# Antibody Fv design against a pyridine nucleotide-disulphide oxidoreductase dimerisation domain-containing protein

The target is a pyridine nucleotide-disulphide oxidoreductase dimerisation domain-containing protein from Actinomycetes.

Target sequence: MFTTPELGRVGLSETEALHAGYGIRIATMPVSAIPRARTVGQLDGAWKAVVERGTDRILGAALHGRGSSEVIAVIHMAMLGDVPYQQLRDAVITHPTMAEGLQLLFSDAFLAP

Starting Fv, numbered sequentially along each chain: VH: QVQLVQSGAEVKKPGSSVKVSCKASGGTFSTSTFSWVRQAPGQGLEWMGWILPSKGTTNYAQKFQGRVIITADESSNTAYMELNSLKSEDTAVYYCAKNEFPDETITVDSSTAGMNIWGQGTMVTVSS VL: DIVLTQTPLSLPVSLGDQASISCRSSQSLLLDNGINYLHWYLQKPGQSPKLLIYKASNRLSGVPDRFSGSGSGTDFTLKISRVEAEDLGVYFCSQNAQGGRYTFGAGTKLELK

Folding the sequences together gives this model.
């Protein structure tokens, strides 16, 4: 019996952004860092995002794990609105949700310099 | 070994459209970006936009937003640039260009930036 | 858009001279990763442009070491230590520091006296 982990994906991968000539920062976070994932015991997966240096806009993301197909829509809307990553980091996202993990993903703990 | 070959010269009337092709051989197609750059006679270079074929993602210069459409066909390894509502000032040589990476691994910001592989150029003349 | 201003627009030389070409940017091209997203191209008469220098100071493989790039932020210089006949043509600076978009300087024509 196979189960496919949820995958949400939008925009450019790290490699694609580098090939397009962007200066980038990478955010990477295990799903186990998310309070909702710990509460429901669904710890498998990781979230990755690509941020443009200088503009702080999100170039892309790949989210593997519980709820990823729903959470990716928040990133997608932020990208359509040219919303810099700090607004997701600093937003008061509904608790408890998987989407609140976006505040952690874009924090200094998971967004590399 | 990596090569970009463009379609032949075109003569167009004002108000019409032109579509220039750029066939890639060697290197990677789907994960590379392909830019279009034009040069009016005796003038400098003007970047128009790029496409990433794997995603169909485009990025256009503000000047050309709404007039240019850049597309790619992975089955033929060919990128296209279509410019609409042509005017005499659109008379130029149109180049396609790509970033070709010399090794298979890309790390952080150590990779080559800039367009290191260029097509031969396509002259588009717009006259009545 | 970021504007690049090249000086001089025409640079007459004798073979063997040192040549120096300036590119000034309306905004800093230095991102917070310490990299300047400024590049130099040569276009010989009747040919497509060729990349010479990327990221301010890195010579593309096969470019002679008589070419050197320097500068940071808003001020950049391309130098040719001893001009050879094959170096004649138009030199363009180009940048892609913001939004994945490129702009070019107007060009500097290196020509014989």
């Amino acid at each position: 019996m196979f189960t496919t982990p949820e995958l949400g994906r939008v925009g450019l991968s790290e490699t694609e952004a580098l090939h397009a000539g962007y200066g980038i920062r990478i955010a990477t976070m295990p799903v186990s860092a998310i309070p909702r994932a710990r509460t429901v015991g669904q710890l498998d997966g990781a979230w990755k995002a690509v941020v443009e240096r200088g503009t702080d806009r999100i170039l892309g993301a790949a989210l593997h794990g519980r709820g990823s197909s729903e959470v990716i829509a928040v990133i997608h809307m932020a990208m359509l609105g040219d919303v810099p990553y700090q607004q997701l980091r600093d937003a008061v996202i509904t608790h408890p949700t998987m989407a609140e993990g976006l505040q952690l993903l874009f924090s200094d703990a998971f967004l590399a310099p | 070994q990596v090569q970009l070959v463009q379609s032949g010269a075109e003569v167009k009337k004002p108000g019409s459209s032109v579509k220039v092709s750029c066939k890639a051989s060697g290197g990677t197609f789907s994960t590379s970006t392909f830019s279009w750059v034009r040069q009016a006679p005796g003038q400098g270079l003007e970047w128009m936009g790029w496409i990433l074929p794997s995603k169909g993602t485009t990025n256009y210069a503000q000047k050309f937003q709404g007039r240019v459409i850049i597309t790619a066909d992975e089955s033929s390894n060919t990128a296209y640039m279509e410019l609409n509502s042509l005017k005499s000032e659109d008379t130029a040589v149109y180049y396609c260009a790509k970033n070709e990476f010399p090794d298979e691994t890309i790390t952080v910001d150590s990779s080559t930036a800039g367009m290191n592989i260029w097509g031969q150029g396509t002259m588009v003349t717009v006259s009545s | 858009d970021i504007v690049l201003t090249q000086t001089p627009l025409s640079l007459p030389v004798s073979l063997g001279d040192q040549a120096s070409i300036s590119c000034r940017s309306s905004q800093s091209l230095l991102l917070d990763n310490g990299i300047n997203y400024l590049h130099w191209y040569l276009q010989k008469p009747g040919q497509s442009p060729k990349l010479l220098i990327y990221k301010a100071s890195n010579r593309l493989s096969g470019v002679p070491d008589r070419f050197s790039g320097s500068g940071s932020g808003t001020d950049f210089t391309l130098k040719i230590s001893r001009v050879e006949a094959e170096d004649l043509g138009v030199y363009f600076c180009s940048q892609n520091a913001q939004g994945g978009r490129y702009t070019f300087g107007a060009g500097t024509k290196l020509e014989l006296k």

All structures and binding changes here are computed predictions, and none is confirmed by measurement.

## Heavy-chain loops and light-chain CDR-L3

Step 1 combines heavy-chain L52R and I106V with light-chain G100S. The variant is predicted to be a much weaker binder than the starting design, which remains the current lead. In the lead, heavy-chain Leu52 packs against target Glu16 and Ile106 against target Leu18 and His19, all in one helix, while light-chain Gly100 grazes target Tyr22 and Glu52. The variant has no reliable modelled pose, so its contacts are unknown, although a bulkier Arg and a shorter Val could both disturb the helix packing.

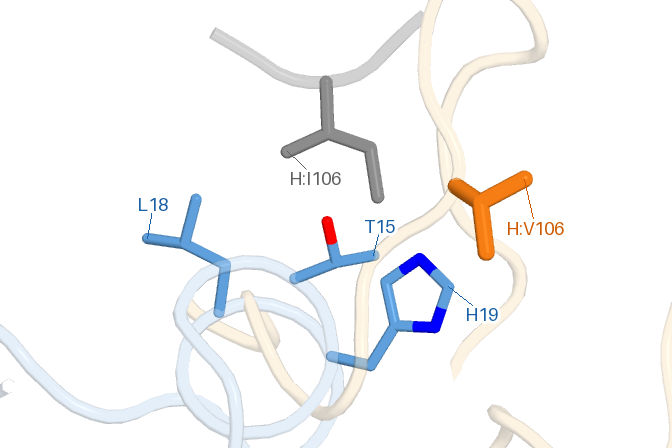
Heavy-chain I106V overlaid on the earlier pose near target Thr15, Leu18 and His19, with the old side chain gray, the new one orange and target residues blue. These views use one predicted model apiece and draw its polar contacts as dashes; the text goes by what most predictions agree on, which may be fewer bonds.

In step 2, the binder bearing heavy-chain K55G, T57I and N59R and light-chain G99V is predicted to engage the target far less tightly than the current lead. Heavy-chain Lys55 normally forms a salt bridge with target Glu16 and a hydrogen bond to the target Gly11 backbone, and Gly has no side chain for either. Heavy-chain Thr57 rests on target Leu12, Asn59 brushes target Tyr22, and the light-chain Gly99 backbone hydrogen-bonds to target Glu52. No dependable pose emerges to show which swap matters.

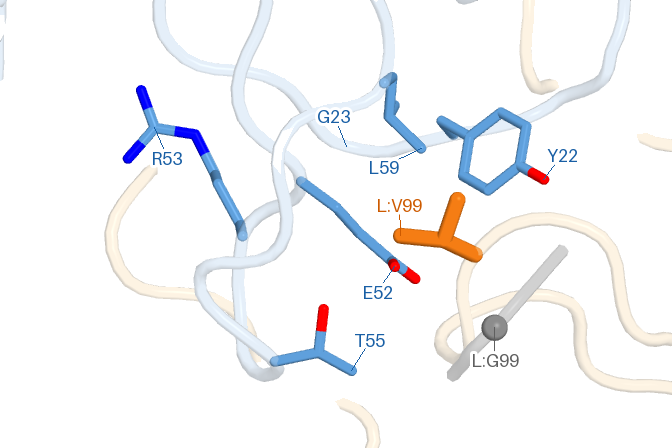
Light-chain G99V overlaid on the earlier pose near target Tyr22, Glu52, Arg53 and Thr55.

Step 3 introduces heavy-chain T31W and K55A with light-chain Y37L and G100A, a set that may well bind far less tightly than the current lead, by prediction. Ala55 again removes the charge facing target Glu16. Trp adds considerable bulk where the heavy-chain Thr31 backbone hydrogen-bonds to target His19, and Leu removes the light-chain Tyr37 ring lying on target Gly23. The variant's placement is uncertain, so these causes remain conjecture.

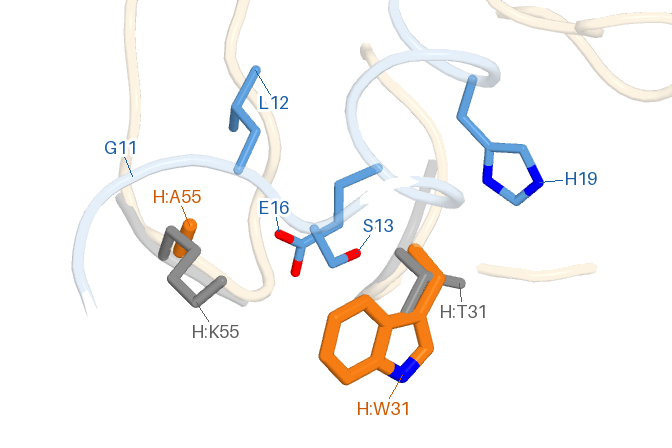
Heavy-chain T31W and K55A overlaid on the earlier pose near target Gly11, Glu16 and His19.

Step 4, heavy-chain K55R with light-chain G99T and G100L, gives a far weaker predicted binder than the current lead. Arg keeps the positive charge of Lys55, so retaining that charge is not enough in this combination. Its broader tip may fit poorly, or the CDR-L3 loop may need the small, flexible glycines beside target Glu52. Without a credible pose, the two explanations cannot be separated.

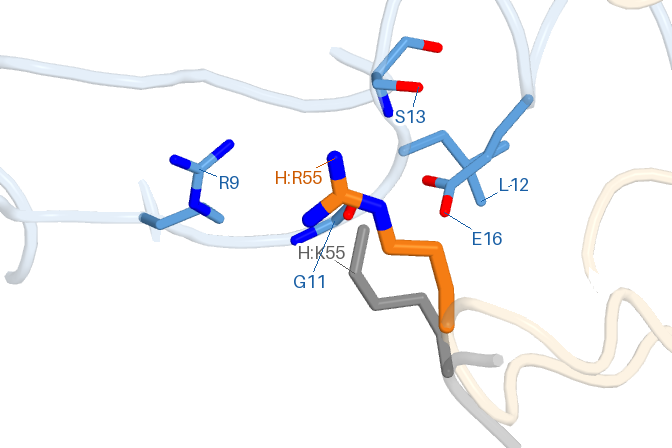
Heavy-chain K55R overlaid on the earlier pose near target Gly11, Leu12 and Glu16.

In step 5, the binder bearing heavy-chain I106L and T107S and light-chain G99D is expected to engage the target much less tightly than the current lead. The heavy-chain swaps are conservative, reshaping the contact of Ile106 with target Leu18 and His19 and the marginal contact of Thr107 with Leu18. Asp99 would bring a negative charge near target Glu52. Repulsion is plausible, but no trustworthy pose supports it.

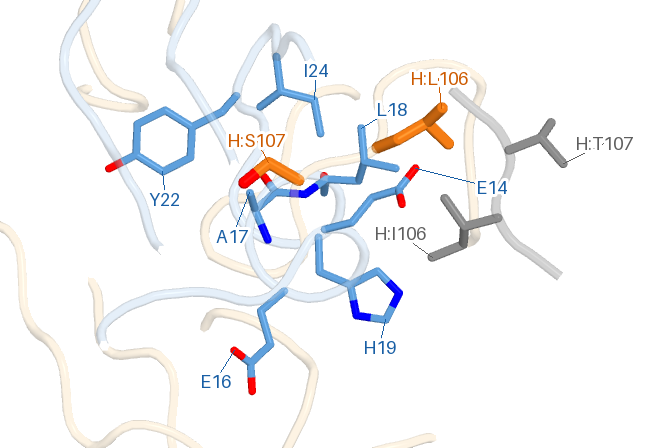
Heavy-chain I106L and T107S overlaid on the earlier pose near target Leu18, His19 and Ile24.

## Around target His19 and Gly23

Step 6 is heavy-chain N99M. Taken alone, this swap is predicted to bind the target more tightly than the current lead, and it is carried forward. In CDR-H3, Asn99 hydrogen-bonds to the backbone of target His19, whereas Met99 packs against that residue. A flexible, nonpolar side chain apparently gains more here than the hydrogen bond provides, even though heavy-chain Thr57 also loses its contact with target Leu12.

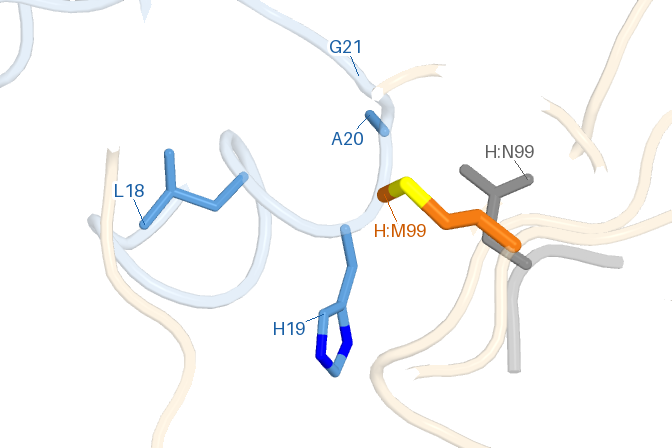
Heavy-chain N99M beside target Leu18, His19, Ala20 and Gly21.

Step 7, light-chain Y37F, yields a weaker predicted binder than the current lead and is not kept. Removing the hydroxyl extends the ring's packing from target Gly23 to include Tyr22. However, light-chain Asp32 now lies close to target Asp56, and repulsion between these acids may outweigh the added packing.

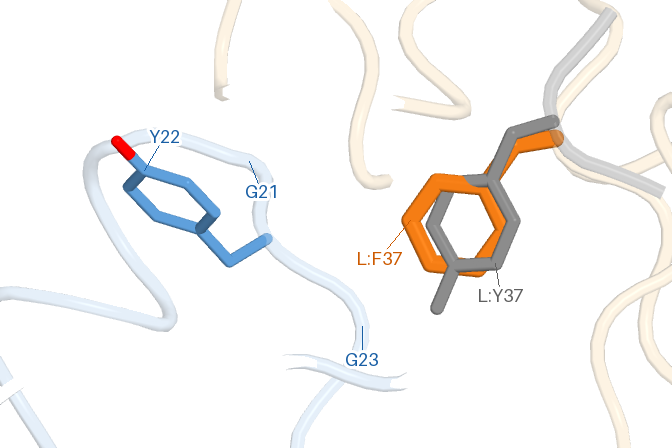
Light-chain Y37F beside target Gly21, Tyr22 and Gly23.

## The target helix and the Arg53 loop

In step 8, the binder bearing heavy-chain K55A, M99L and I106T and light-chain L31Y is modelled to engage the target far less tightly than the current lead. Ala55 cannot reproduce the Lys55 bonds to target Gly11 and Glu16, and branched Leu replaces Met99 against target His19. Heavy-chain Ile106 by now only skims target Thr15 and Leu18, while light-chain Leu31 packs on target Arg53. The new contacts cannot be assigned with confidence.

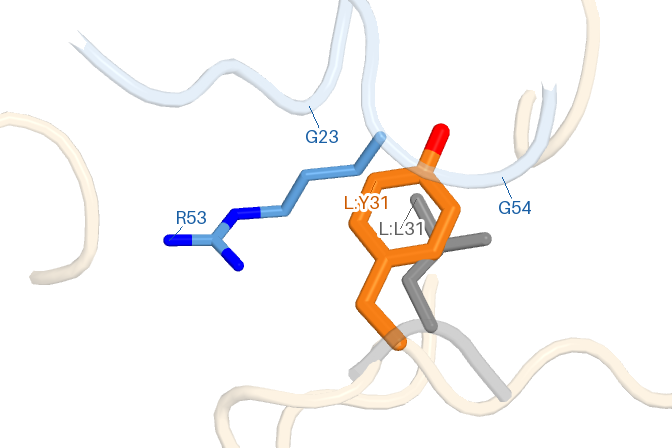
Light-chain L31Y near target Gly23, Arg53 and Gly54.

Step 9 joins heavy-chain I106L and V108I to light-chain L31P and G99E, and the prediction is for much looser binding than the current lead. Ile enlarges heavy-chain Val108, which sits against target Leu18 and Ile24. Pro could distort CDR-L1 where Leu31 meets target Arg53, and Glu99 again puts an acid near target Glu52. No convincing pose is available to test these ideas.

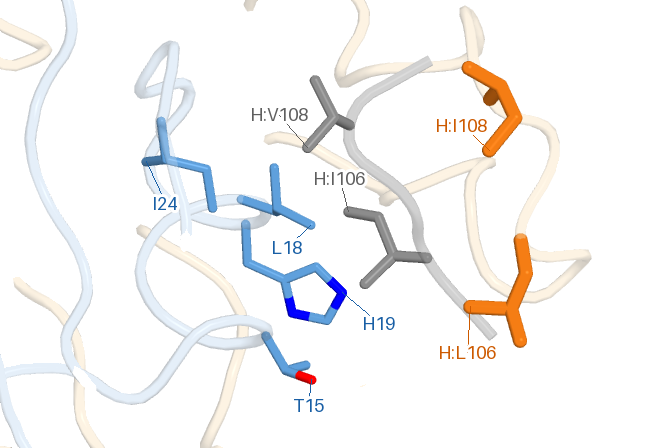
Heavy-chain V108I and I106L overlaid on the earlier pose near target Thr15, Leu18, His19 and Ile24.

Step 10, heavy-chain P53V, is predicted to be about as effective a binder as the current lead and is not adopted. Neither Pro nor Val at this CDR-H2 position touches the target consistently. Heavy-chain Thr31 and Met99 both lose contacts with target His19, so the contacts do not explain the unchanged outcome.

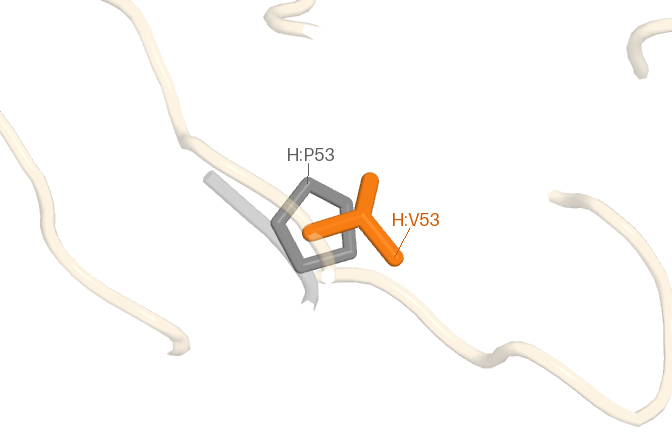
Heavy-chain P53V, with no target residue close enough to be drawn.

In step 11, the binder bearing heavy-chain T33I and S111L and light-chain N33Y is expected to engage the target far less tightly than the current lead. Heavy-chain Thr33 packs on target Ala20 and hydrogen-bonds to the target His19 backbone, a bond the Ile side chain cannot make. The other swaps add bulk where heavy-chain Ser111 grazes target Leu18 and light-chain Asn33 meets target Arg53. The pose is too uncertain to single out a cause.

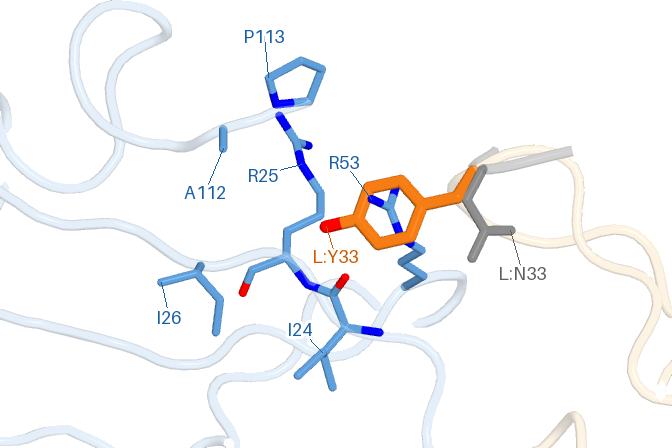
Light-chain N33Y overlaid on the earlier pose near target Ile24, Arg25 and Arg53.

## Charged contacts and aromatic packing

Step 12 combines heavy-chain V108P and T112I with light-chain G99R. This variant is predicted to bind more tightly than the current lead and replaces it. Light-chain Arg99 keeps the backbone hydrogen bond to target Glu52 and adds a salt bridge to target Asp82, though it also approaches the positive target Arg57. Heavy-chain Pro108 retains target Leu18 but loses Ile24, and position 112 makes no steady contact before or after. Heavy-chain Met99 gains packing on target Gly21, while Thr31 loses its hydrogen bond to target His19. The salt bridge is a plausible contributor, but no variant isolates it.

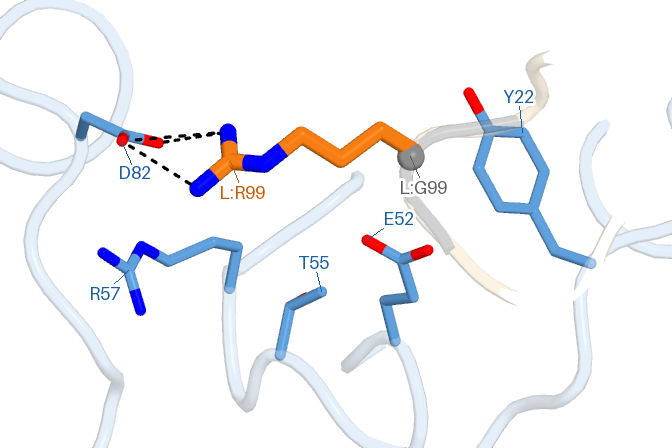
Light-chain G99R beside target Glu52, Thr55, Arg57 and Asp82.

Step 13, heavy-chain T31I, P53V and F101L with light-chain Y37F, is a stronger predicted binder than the current lead, and all four swaps are carried forward. Heavy-chain Ile31 packs on target His19, which Thr31 only grazes in the preceding design. Heavy-chain Leu101 preserves the contacts of Phe101 with target Leu18 and His19, and Val53 stays clear of the target. Light-chain Phe37 again covers target Tyr22 and Gly23, and light-chain Asp32 gains packing on target Arg53. Since Y37F alone is unfavorable and P53V alone neutral in an earlier background, the gain may come from fuller packing around His19 or from the combination.

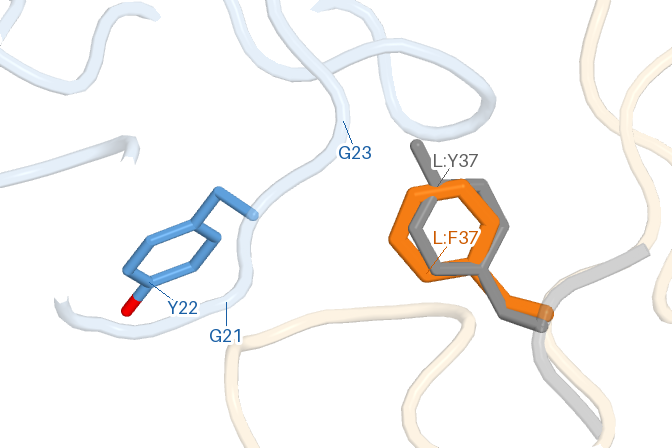
Light-chain Y37F next to target Gly21, Tyr22 and Gly23.

In step 14, the binder bearing heavy-chain W50S, P108A and D109E and light-chain G100D is predicted to engage the target far less tightly than the current lead. Heavy-chain Trp50 packs on target Ala20 and Tyr22, whereas Ser makes no lasting contact. Heavy-chain Ala108 keeps the contact that Pro108 now has with target Ile24, and Glu109 loses a marginal one with target Arg53. Light-chain Asp100 gains packing on target Tyr22 and heavy-chain Leu52 on target Leu12, but heavy-chain Lys55 and light-chain Asp32 lose packing on target Glu16 and Arg53, respectively. Removal of the large Trp ring is a likely cause, though it is not tested alone.

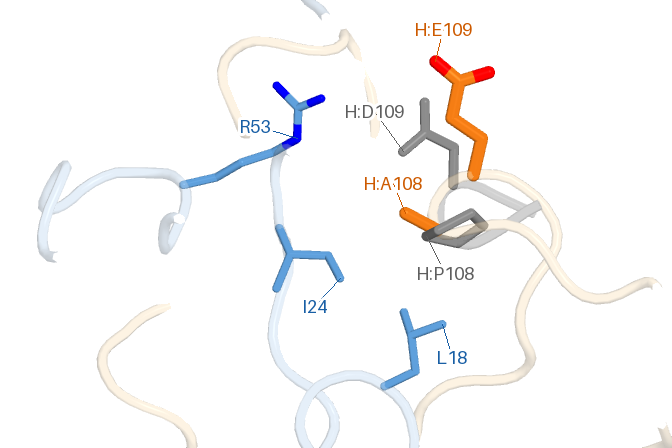
Heavy-chain P108A and D109E near target Leu18, Ile24 and Arg53.

## The resulting interface

The best design is that of step 13, with a confidently modelled interface and far stronger predicted binding than the start. It carries heavy-chain T31I, P53V, N99M, F101L, V108P and T112I, and light-chain Y37F and G99R.

Final sequence: VH: QVQLVQSGAEVKKPGSSVKVSCKASGGTFSISTFSWVRQAPGQGLEWMGWILVSKGTTNYAQKFQGRVIITADESSNTAYMELNSLKSEDTAVYYCAKMELPDETITPDSSIAGMNIWGQGTMVTVSS VL: DIVLTQTPLSLPVSLGDQASISCRSSQSLLLDNGINFLHWYLQKPGQSPKLLIYKASNRLSGVPDRFSGSGSGTDFTLKISRVEAEDLGVYFCSQNAQRGRYTFGAGTKLELK

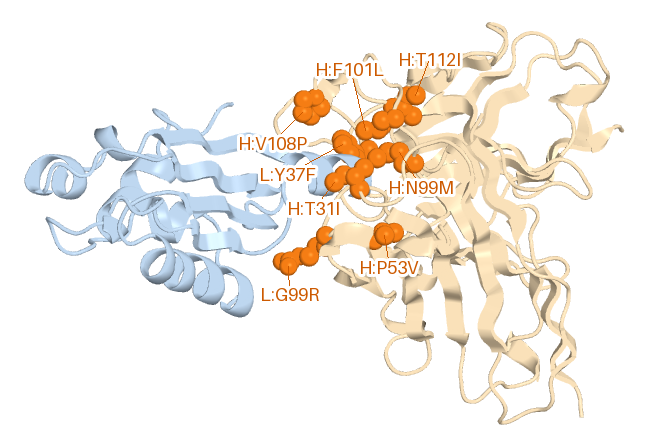
The final complex, with the target pale blue, the binder pale orange and side chains that differ from the start as orange spheres.

The predictions favor nonpolar side chains around target His19, supplied by heavy-chain Ile31, Met99 and Leu101, although only Met99 shows a benefit in isolation. They also favor keeping the hydrogen-bonding heavy-chain Thr33, the large aromatic Trp50 over target Ala20 and Tyr22, and Ser54 and Lys55 as polar and positive partners for target Glu16.

On the light chain, the favored design surrounds target Arg53 with Leu31, acidic Asp32 and Asn33, lays an aromatic ring at position 37 over target Tyr22 and Gly23, and reaches target Asp82 with the long, basic Arg99.

The predictions discourage replacing heavy-chain Thr33, Trp50 or Lys55, or placing acidic or β-branched residues at light-chain position 99, though each warning rests on combined swaps. Light-chain Y37F is disfavored when made alone, possibly because it brings light-chain Asp32 near target Asp56, a like-charge pairing that the best design still contains.